Biochemist: How does a small helical binder grip a surface where greasy aromatic rings sit among charged and polar groups? That is the problem on the nucleotide-binding protein XAC3671 from Xanthomonas axonopodis pv. citri.

The target sequence is: MPSFDVVSEVDKHELTNAVDQANRELDTRFDFKGVEARFELEDGKVINQSAPSDFQIKQMTDILRARLLARGIDIRCLEFGDVETNLAGARQKVTVKQGIEQKQAKQLVAKLKEAKLKVEAQINGDKLRVTGKKRDDLQDAIALLKKADFELPLQFDNFRD

The starting minibinder is: QHLSPEQREAAIAMLKRMIMFAQRMLNRLIKSGDDSEEAVAMAEFLREMIEYLYEMLREVESQ

Structure prediction before any mutation:
Amino acid sequence: MPSFDVVSEVDKHELTNAVDQANRELDTRFDFKGVEARFELEDGKVINQSAPSDFQIKQMTDILRARLLARGIDIRCLEFGDVETNLAGARQKVTVKQGIEQKQAKQLVAKLKEAKLKVEAQINGDKLRVTGKKRDDLQDAIALLKKADFELPLQFDNFRD
Amino acid sequence: QHLSPEQREAAIAMLKRMIMFAQRMLNRLIKSGDDSEEAVAMAEFLREMIEYLYEMLREVESQ
């Protein structure tokens, strides 16, 4: 039976490149000259922002978003933690959400069922598999999910006949 | 609104110097650990001034 996967993935190379470009921007900006500020990508999952003040963390957030967008990374995958401040400076963790959580997958299954599409959906780890008798039924499912404006960016791959 | 190239360059340089100075003042104030009512008010004033200076810089640079 025809099938495809629904995933929410971030290209790790593009993510690394975007963070590198964000740091290079800090090195060239007049307002960061001589400032101890840095983006640090941890395990491809967390971007640690550090700077002398919370004001500069806000500026860095704008830089980070612009560099990610320039690399084609949908910023809906970002979750910004609280800004922590002390005498040593300000820090913030930015989590890069990857994969579809079980709760999110159930929401997607429910959307497909509510639309009464001729497909079946199976949760498979951090992915969703959609199966149907006809390719047109699969295309209807894809169109629905694209219109859903879901809280994560979605990609569709692993098409099978 | 129409600045000569020389006037535009001078305005940009002045705004950048003002931003750098205000940011240094804010960073020193935060690092001092002074949480008095006066220090908190000064920090908020500096944040607002810096935001305004960036807005002016963006406007001048976009001409």
């Amino acid at each position: 039976m025809p099938s495809f996967d629904v995933v929410s993935e971030v290209d790790k190379h593009e993510l690394t490149n975007a963070v590198d470009q964000a740091n290079r921007e800090l090195d060239t900006r007049f307002d960061f000259k001589g400032v101890e500020a840095r983006f640090e990508l941890e395990d491809g999952k967390v971007i640690n922002q550090s700077a002398p003040s919370d004001f500069q963390i806000k500026q860095m957030t704008d830089i980070l978003r612009a560099r990610l967008l320039a690399r084609g990374i949908d910023i809906r995958c970002l979750e910004f933690g609280d800004v922590e401040t002390n005498l040593a400076g300000a820090r913030q963790k930015v989590t890069v959400k990857q994969g579809i959580e079980q709760k999110q997958a159930k929401q997607l299954v429910a959307k497909l069922k509510e639309a009464k599409l001729k497909v079946e959906a199976q949760i498979n780890g951090d992915k969703l598999r959609v199966t149907g008798k006809k390719r047109d039924d699969l295309q209807d499912a894809i169109a629905l999910l694209k219109k859903a404006d879901f809280e994560l960016p979605l990609q569709f791959d692993n098409f099978r006949d | 609104q129409h600045l000569s190239p020389e006037q535009r360059e001078a305005a940009i340089a002045m705004l950048k110097r003002m931003i750098m100075f205000a940011q240094r003042m804010l960073n020193r104030l935060i690092k001092s650990g002074d949480d008095s009512e006066e220090a908190v008010a000064m920090a908020e004033f500096l944040r607002e001034m810096i935001e305004y200076l960036y807005e002016m810089l963006r406007e001048v640079e976009s001409q």

Structural biologist: Every structure and effect here comes from computational prediction, not measurement.

Biochemist: Take I19V, N27M and D35R in the binder. Ile19 touches target Phe30, Asn27 touches target Pro52, and Asp35, in a loop, has no steady partner.

Structural biologist: This design is predicted to bind more weakly than the start. It has no reliable placement, so contacts cannot explain why.

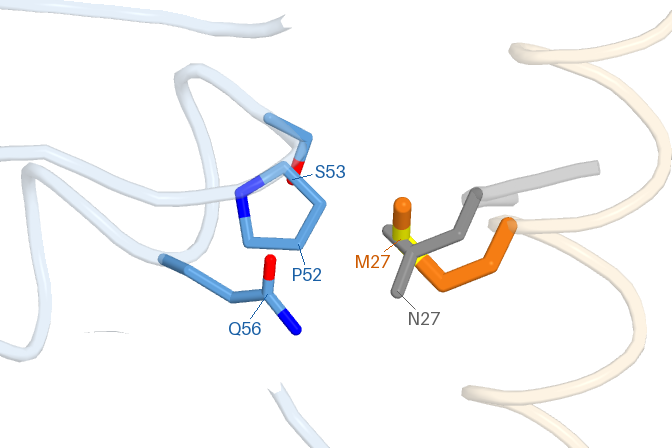
N27M near target Pro52, Ser53 and Gln56, with the old side chain gray, the new one orange and target residues blue. Here and below, any dashes link polar atoms that lie close in one sampled model; the text follows the consensus of the predictions, so the two can differ.

Biochemist: What about K16A and E51D? Lys16 on the binder's first helix meets target Phe30, and Glu51 on its second meets target Phe55.

Structural biologist: The pair is predicted to impair binding. The pose is uncertain, but shorter side chains may fall short of those rings.

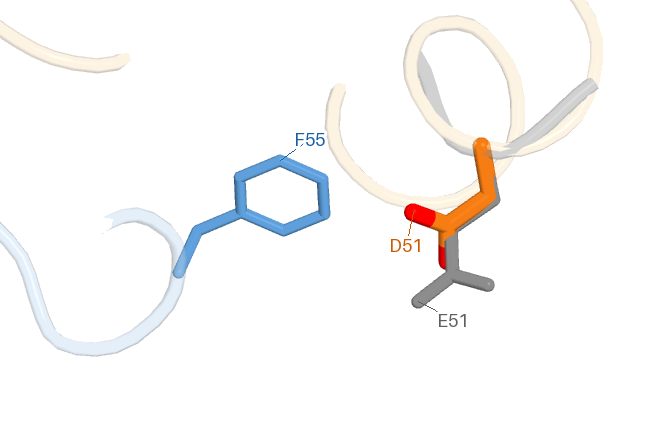
E51D beside target Phe55, overlaid on the earlier pose.

Biochemist: And K16M with I30S, where the old residues touch target Phe30 and Ser53?

Structural biologist: That is predicted to be harmful, with no clear docking. Serine gives up nonpolar surface, though either change could be responsible.

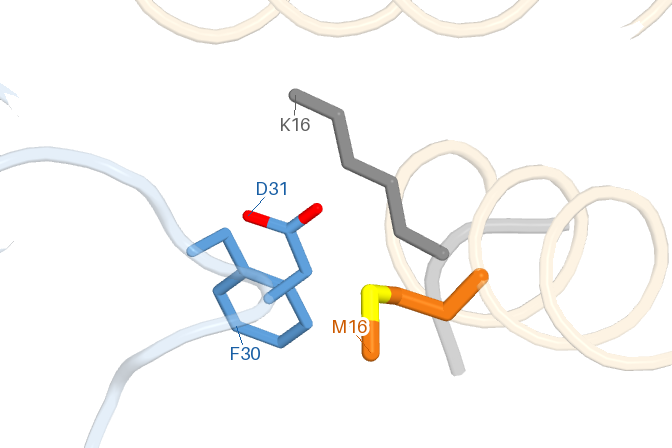
K16M near target Phe30 and Asp31.

Biochemist: Binder Met20 lies against target Phe30, Gln23 hydrogen-bonds to target Gln59, and Ile50 meets target Phe55. What do M20F, Q23K and I50A do?

Structural biologist: Predicted binding is weaker. The geometry is unresolved, but alanine may leave target Phe55 less covered, and lysine cannot accept hydrogen bonds as glutamine can.

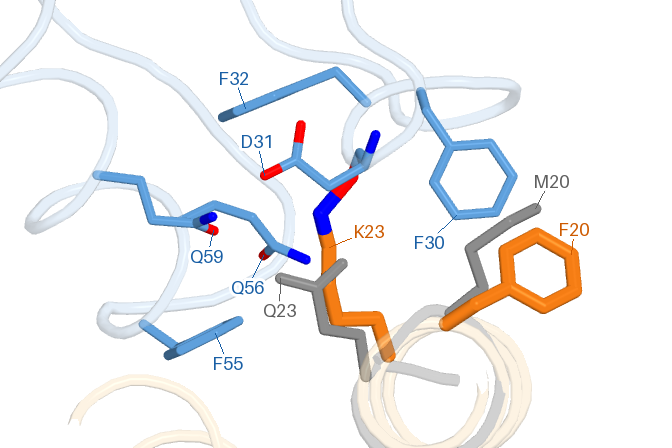
Q23K and M20F near target Phe30, Phe55 and Gln59.

Biochemist: Consider Q23N, N27S and L57I. The original residues contact target Gln59, Pro52 and Phe30, respectively.

Structural biologist: Together they are predicted to impair binding. No dependable complex emerges, so the cause stays open.

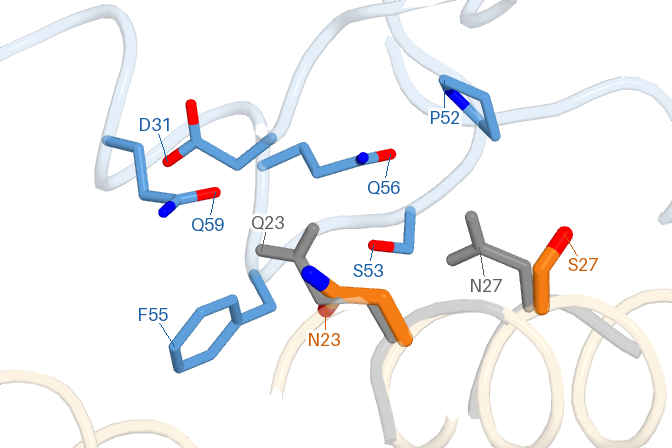
Q23N and N27S near target Asp31, Pro52 and Gln59, overlaid on the earlier pose.

Biochemist: Suppose M20Y and Q23H put rings at the positions facing target Phe30 and Gln59.

Structural biologist: The design is predicted to bind more weakly. Rigid rings may fit poorly there, although the placement is too uncertain to tell.

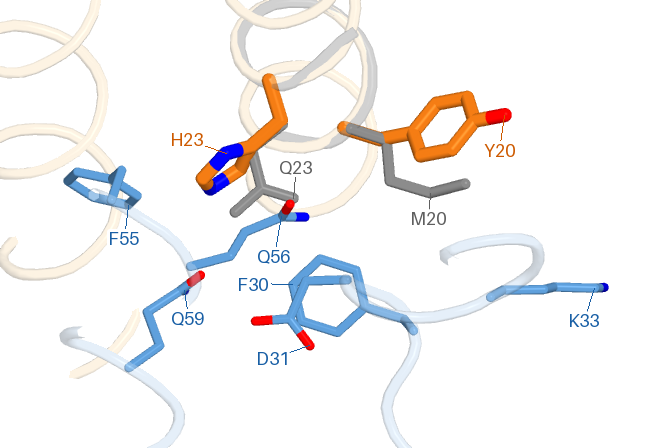
Q23H and M20Y near target Phe30, Lys33 and Gln59, overlaid on the earlier pose.

Biochemist: Binder Tyr54 hydrogen-bonds to target Asp31 and Gln59 and leans on Phe55. What about Y54I, with I19F and E51D at the contacts to target Phe30 and Phe55?

Structural biologist: These are predicted to be harmful. There is no trustworthy pose, but isoleucine lacks tyrosine's ring and hydroxyl, which may contribute.

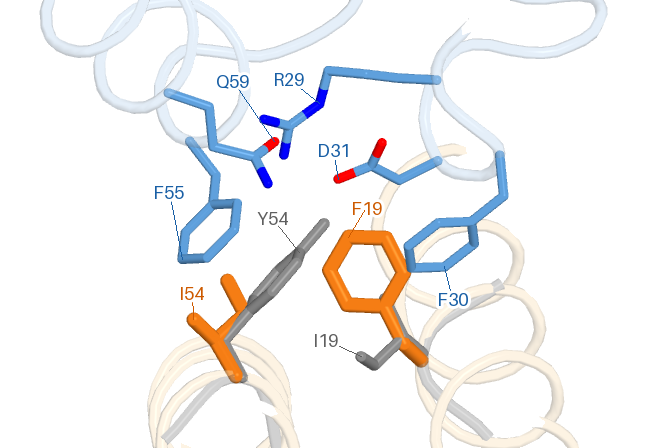
Y54I and I19F near target Phe30, Asp31 and Phe55, overlaid on the earlier pose.

Biochemist: How do I30V and E51Y fare, replacing the neighbors of target Ser53 and Phe55?

Structural biologist: They are predicted to impair binding. Without a settled arrangement, I cannot tell whether the smaller valine or the bulkier tyrosine matters.

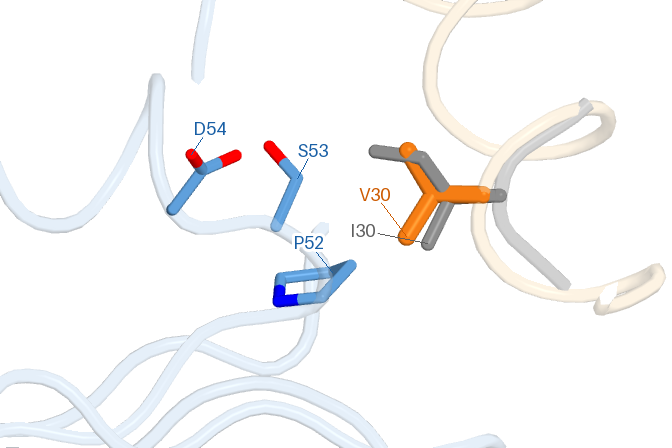
I30V near target Pro52, Ser53 and Asp54, overlaid on the earlier pose.

Biochemist: And L26M with Y54Q? Leu26 has no regular contact, while Tyr54 meets target Asp31, Phe55 and Gln59.

Structural biologist: Weaker binding is predicted, so the start remains the best design so far. The docking is unclear, but glutamine may be a poor substitute for aromatic packing.

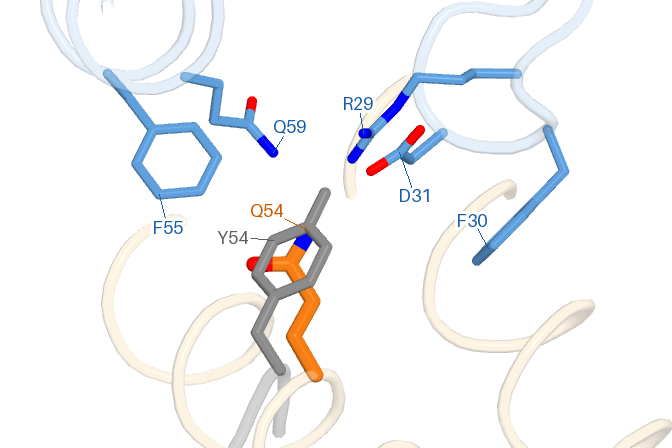
Y54Q near target Asp31, Phe55 and Gln59.

Biochemist: What happens with I19V, Q23N and N27M, at the positions touching target Phe30, Gln59 and Pro52?

Structural biologist: This design is predicted to bind far more tightly and becomes the best design so far, carrying all three changes forward. Val19 touches target Phe30 and Asp31. Asn23 hydrogen-bonds to the target's Asp31 backbone and Gln56, and rests against its Val35. Met27 spans target Val35, Glu36 and Pro52. Elsewhere, binder Leu26 and Arg47 gain contacts with target Pro52, while Tyr54 trades its earlier hydrogen bonds for one to target Arg29.

A short amide and a flexible nonpolar chain may together let the helix settle differently. Each change also appears in a design predicted to be weaker, so context seems to matter, and none earns the credit alone.

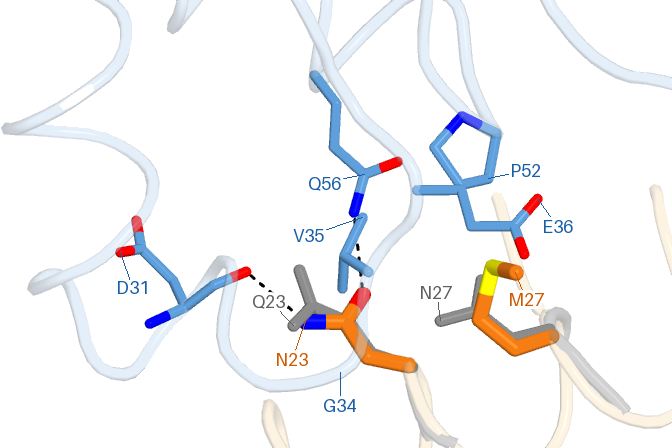
N27M and Q23N near target Asp31, Val35, Pro52 and Gln56, with the old binder overlaid on the new pose.

Biochemist: From that design, what about M27S and D35R? Met27 covers target Val35, Glu36 and Pro52, and binder Asp35 just grazes target Leu87.

Structural biologist: They are predicted to be very harmful. The pose is unreliable, but serine is probably too short and polar to replace methionine.

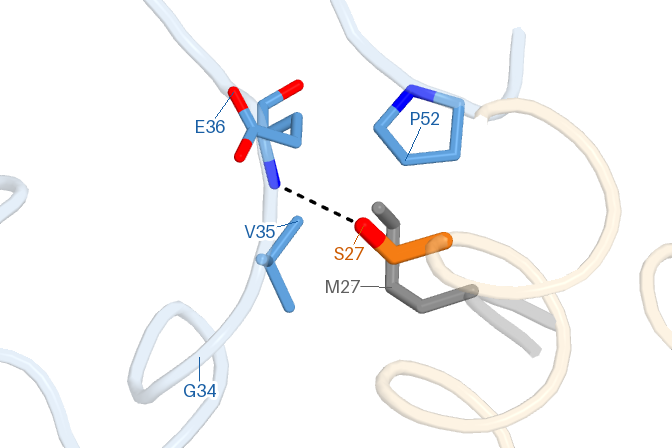
M27S near target Val35, Glu36 and Pro52.

Biochemist: Take I30L, R47W and I50W. Ile30 now touches target Pro52 and Ala88, Arg47 hydrogen-bonds to the target backbone at Pro52 and Leu87, and Ile50 meets target Phe55.

Structural biologist: Predicted binding is much weaker, with no convincing placement. Two tryptophans may crowd the interface while sacrificing arginine's hydrogen bonds.

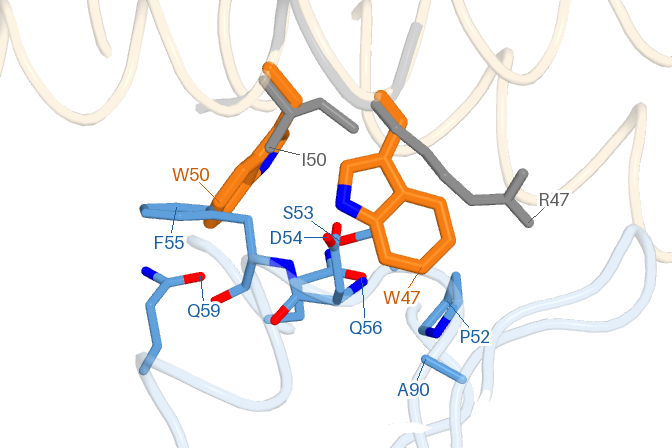
R47W and I50W near target Pro52, Ser53 and Phe55, overlaid on the earlier pose.

Biochemist: And M27F, I30F and E51K? Met27 and Ile30 share target Pro52, while Glu51 lies against target Phe55.

Structural biologist: The set is predicted to impair binding severely. With the geometry undefined, I can only suspect the added bulk or the reversed charge.

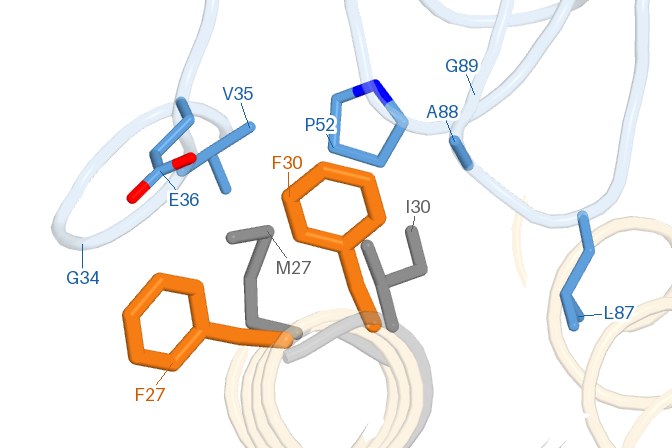
I30F and M27F near target Val35, Pro52 and Ala88, overlaid on the earlier pose.

Biochemist: What of R17K, M20I and M27S? Arg17 has no steady partner, Met20 touches target Phe30, and Met27 covers the patch around target Val35.

Structural biologist: This design is predicted to bind far more weakly and finds no clear position. Serine may again lose methionine's packing, though the other changes could contribute.

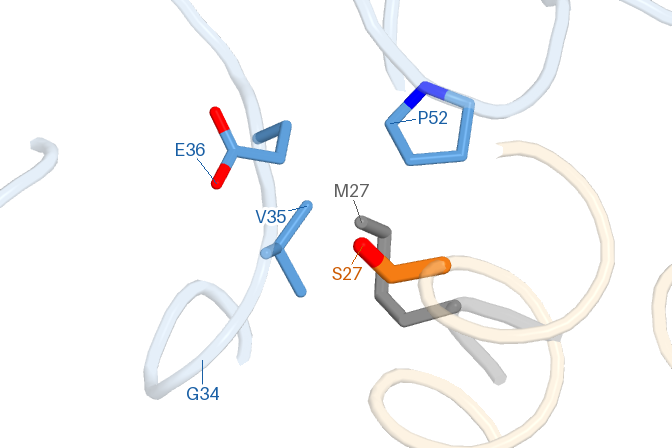
M27S beside target Gly34, Val35, Glu36 and Pro52.

Biochemist: Consider M27G and Y54M. Met27 sits on that same patch, and Tyr54 hydrogen-bonds to target Arg29 while touching Asp31, Phe55 and Gln59.

Structural biologist: The pair is predicted to be strongly harmful. Gly27 holds no steady contact, and Met54 touches target Phe30, Asp31 and Phe55 without the hydrogen bond. Both losses could matter, and glycine also tends to destabilize helices.

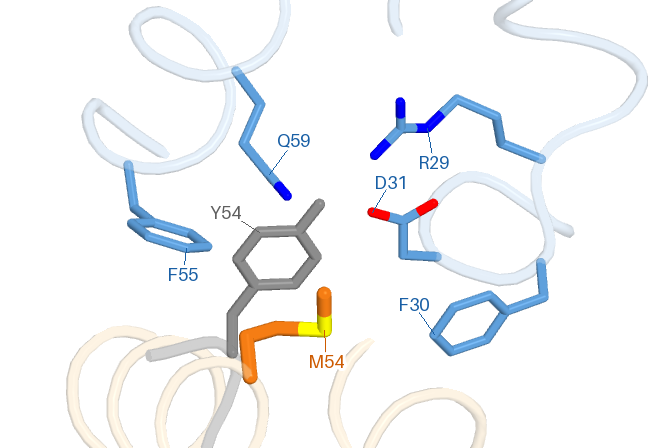
Y54M near target Arg29, Phe30, Asp31 and Phe55.

Biochemist: How about Q7E and M27Q? Gln7 has no lasting contact, and Met27 has target Val35, Glu36 and Pro52.

Structural biologist: Much weaker binding is predicted, without a dependable pose. Glutamine roughly matches methionine's length, which suggests that nonpolar character matters here, although Q7E is not excluded.

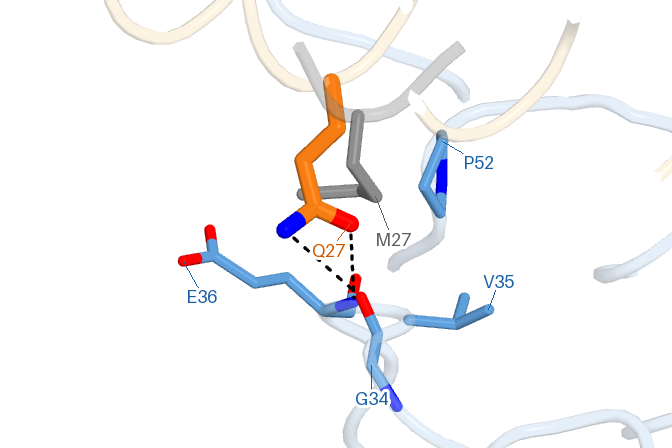
M27Q near target Val35, Glu36 and Pro52.

Biochemist: And E48R with S62A? Neither Glu48 nor Ser62, on the binder's second helix, consistently touches the target.

Structural biologist: These are predicted to improve binding, and both are kept. Arg48 forms a salt bridge with target Asp54, while Ala62 has no steady partner. Binder Arg47 gains target Thr85, Val19 loses target Asp31, and Tyr54 loses target Gln59. Swapping a negative charge for a positive one near an aspartate plausibly explains the gain, but the two changes are not separated.

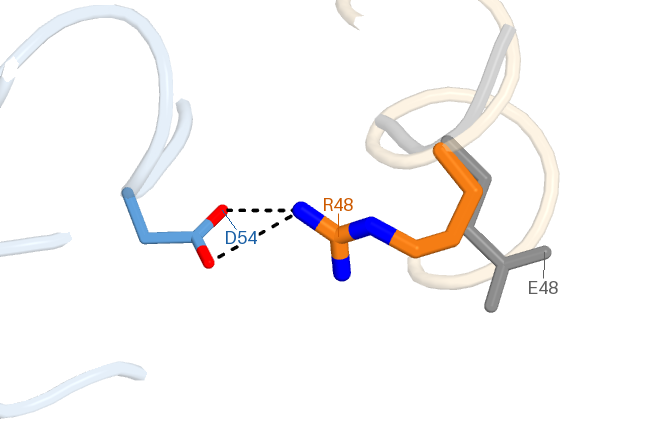
E48R beside target Asp54.

Biochemist: Which design is best overall?

Structural biologist: The one carrying I19V, Q23N, N27M, E48R and S62A, predicted to bind far more tightly than the start, with a confidently modelled interface.

Its sequence is: QHLSPEQREAAIAMLKRMVMFANRMLMRLIKSGDDSEEAVAMAEFLRRMIEYLYEMLREVEAQ

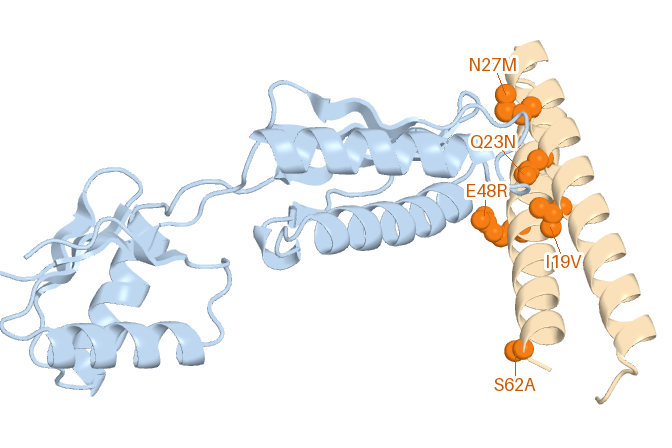
The whole final complex, with the target pale blue, the binder pale orange and side chains that differ from the start as orange spheres.

Biochemist: So what does this target want from a binder?

Structural biologist: The predictions favor covering both target rings: Phe30 with binder Lys16, Val19, Met20 and Leu57, and Phe55 with binder Glu51 and Tyr54. They favor a short amide at binder position 23, bonding to the target's Asp31 backbone and Gln56, together with a flexible nonpolar chain at 27 across target Val35 and Pro52, flanked by aliphatic residues at 26 and 30.

Positive binder side chains complete the interface, with Arg47 reaching the target backbone, Arg48 pairing with target Asp54, and Lys31 with target Glu36.

The predictions disfavor small, polar or aromatic replacements for binder Met27, losing Tyr54, and adding bulky rings along the contact face. Since every design combines changes, these preferences are inferred from combinations.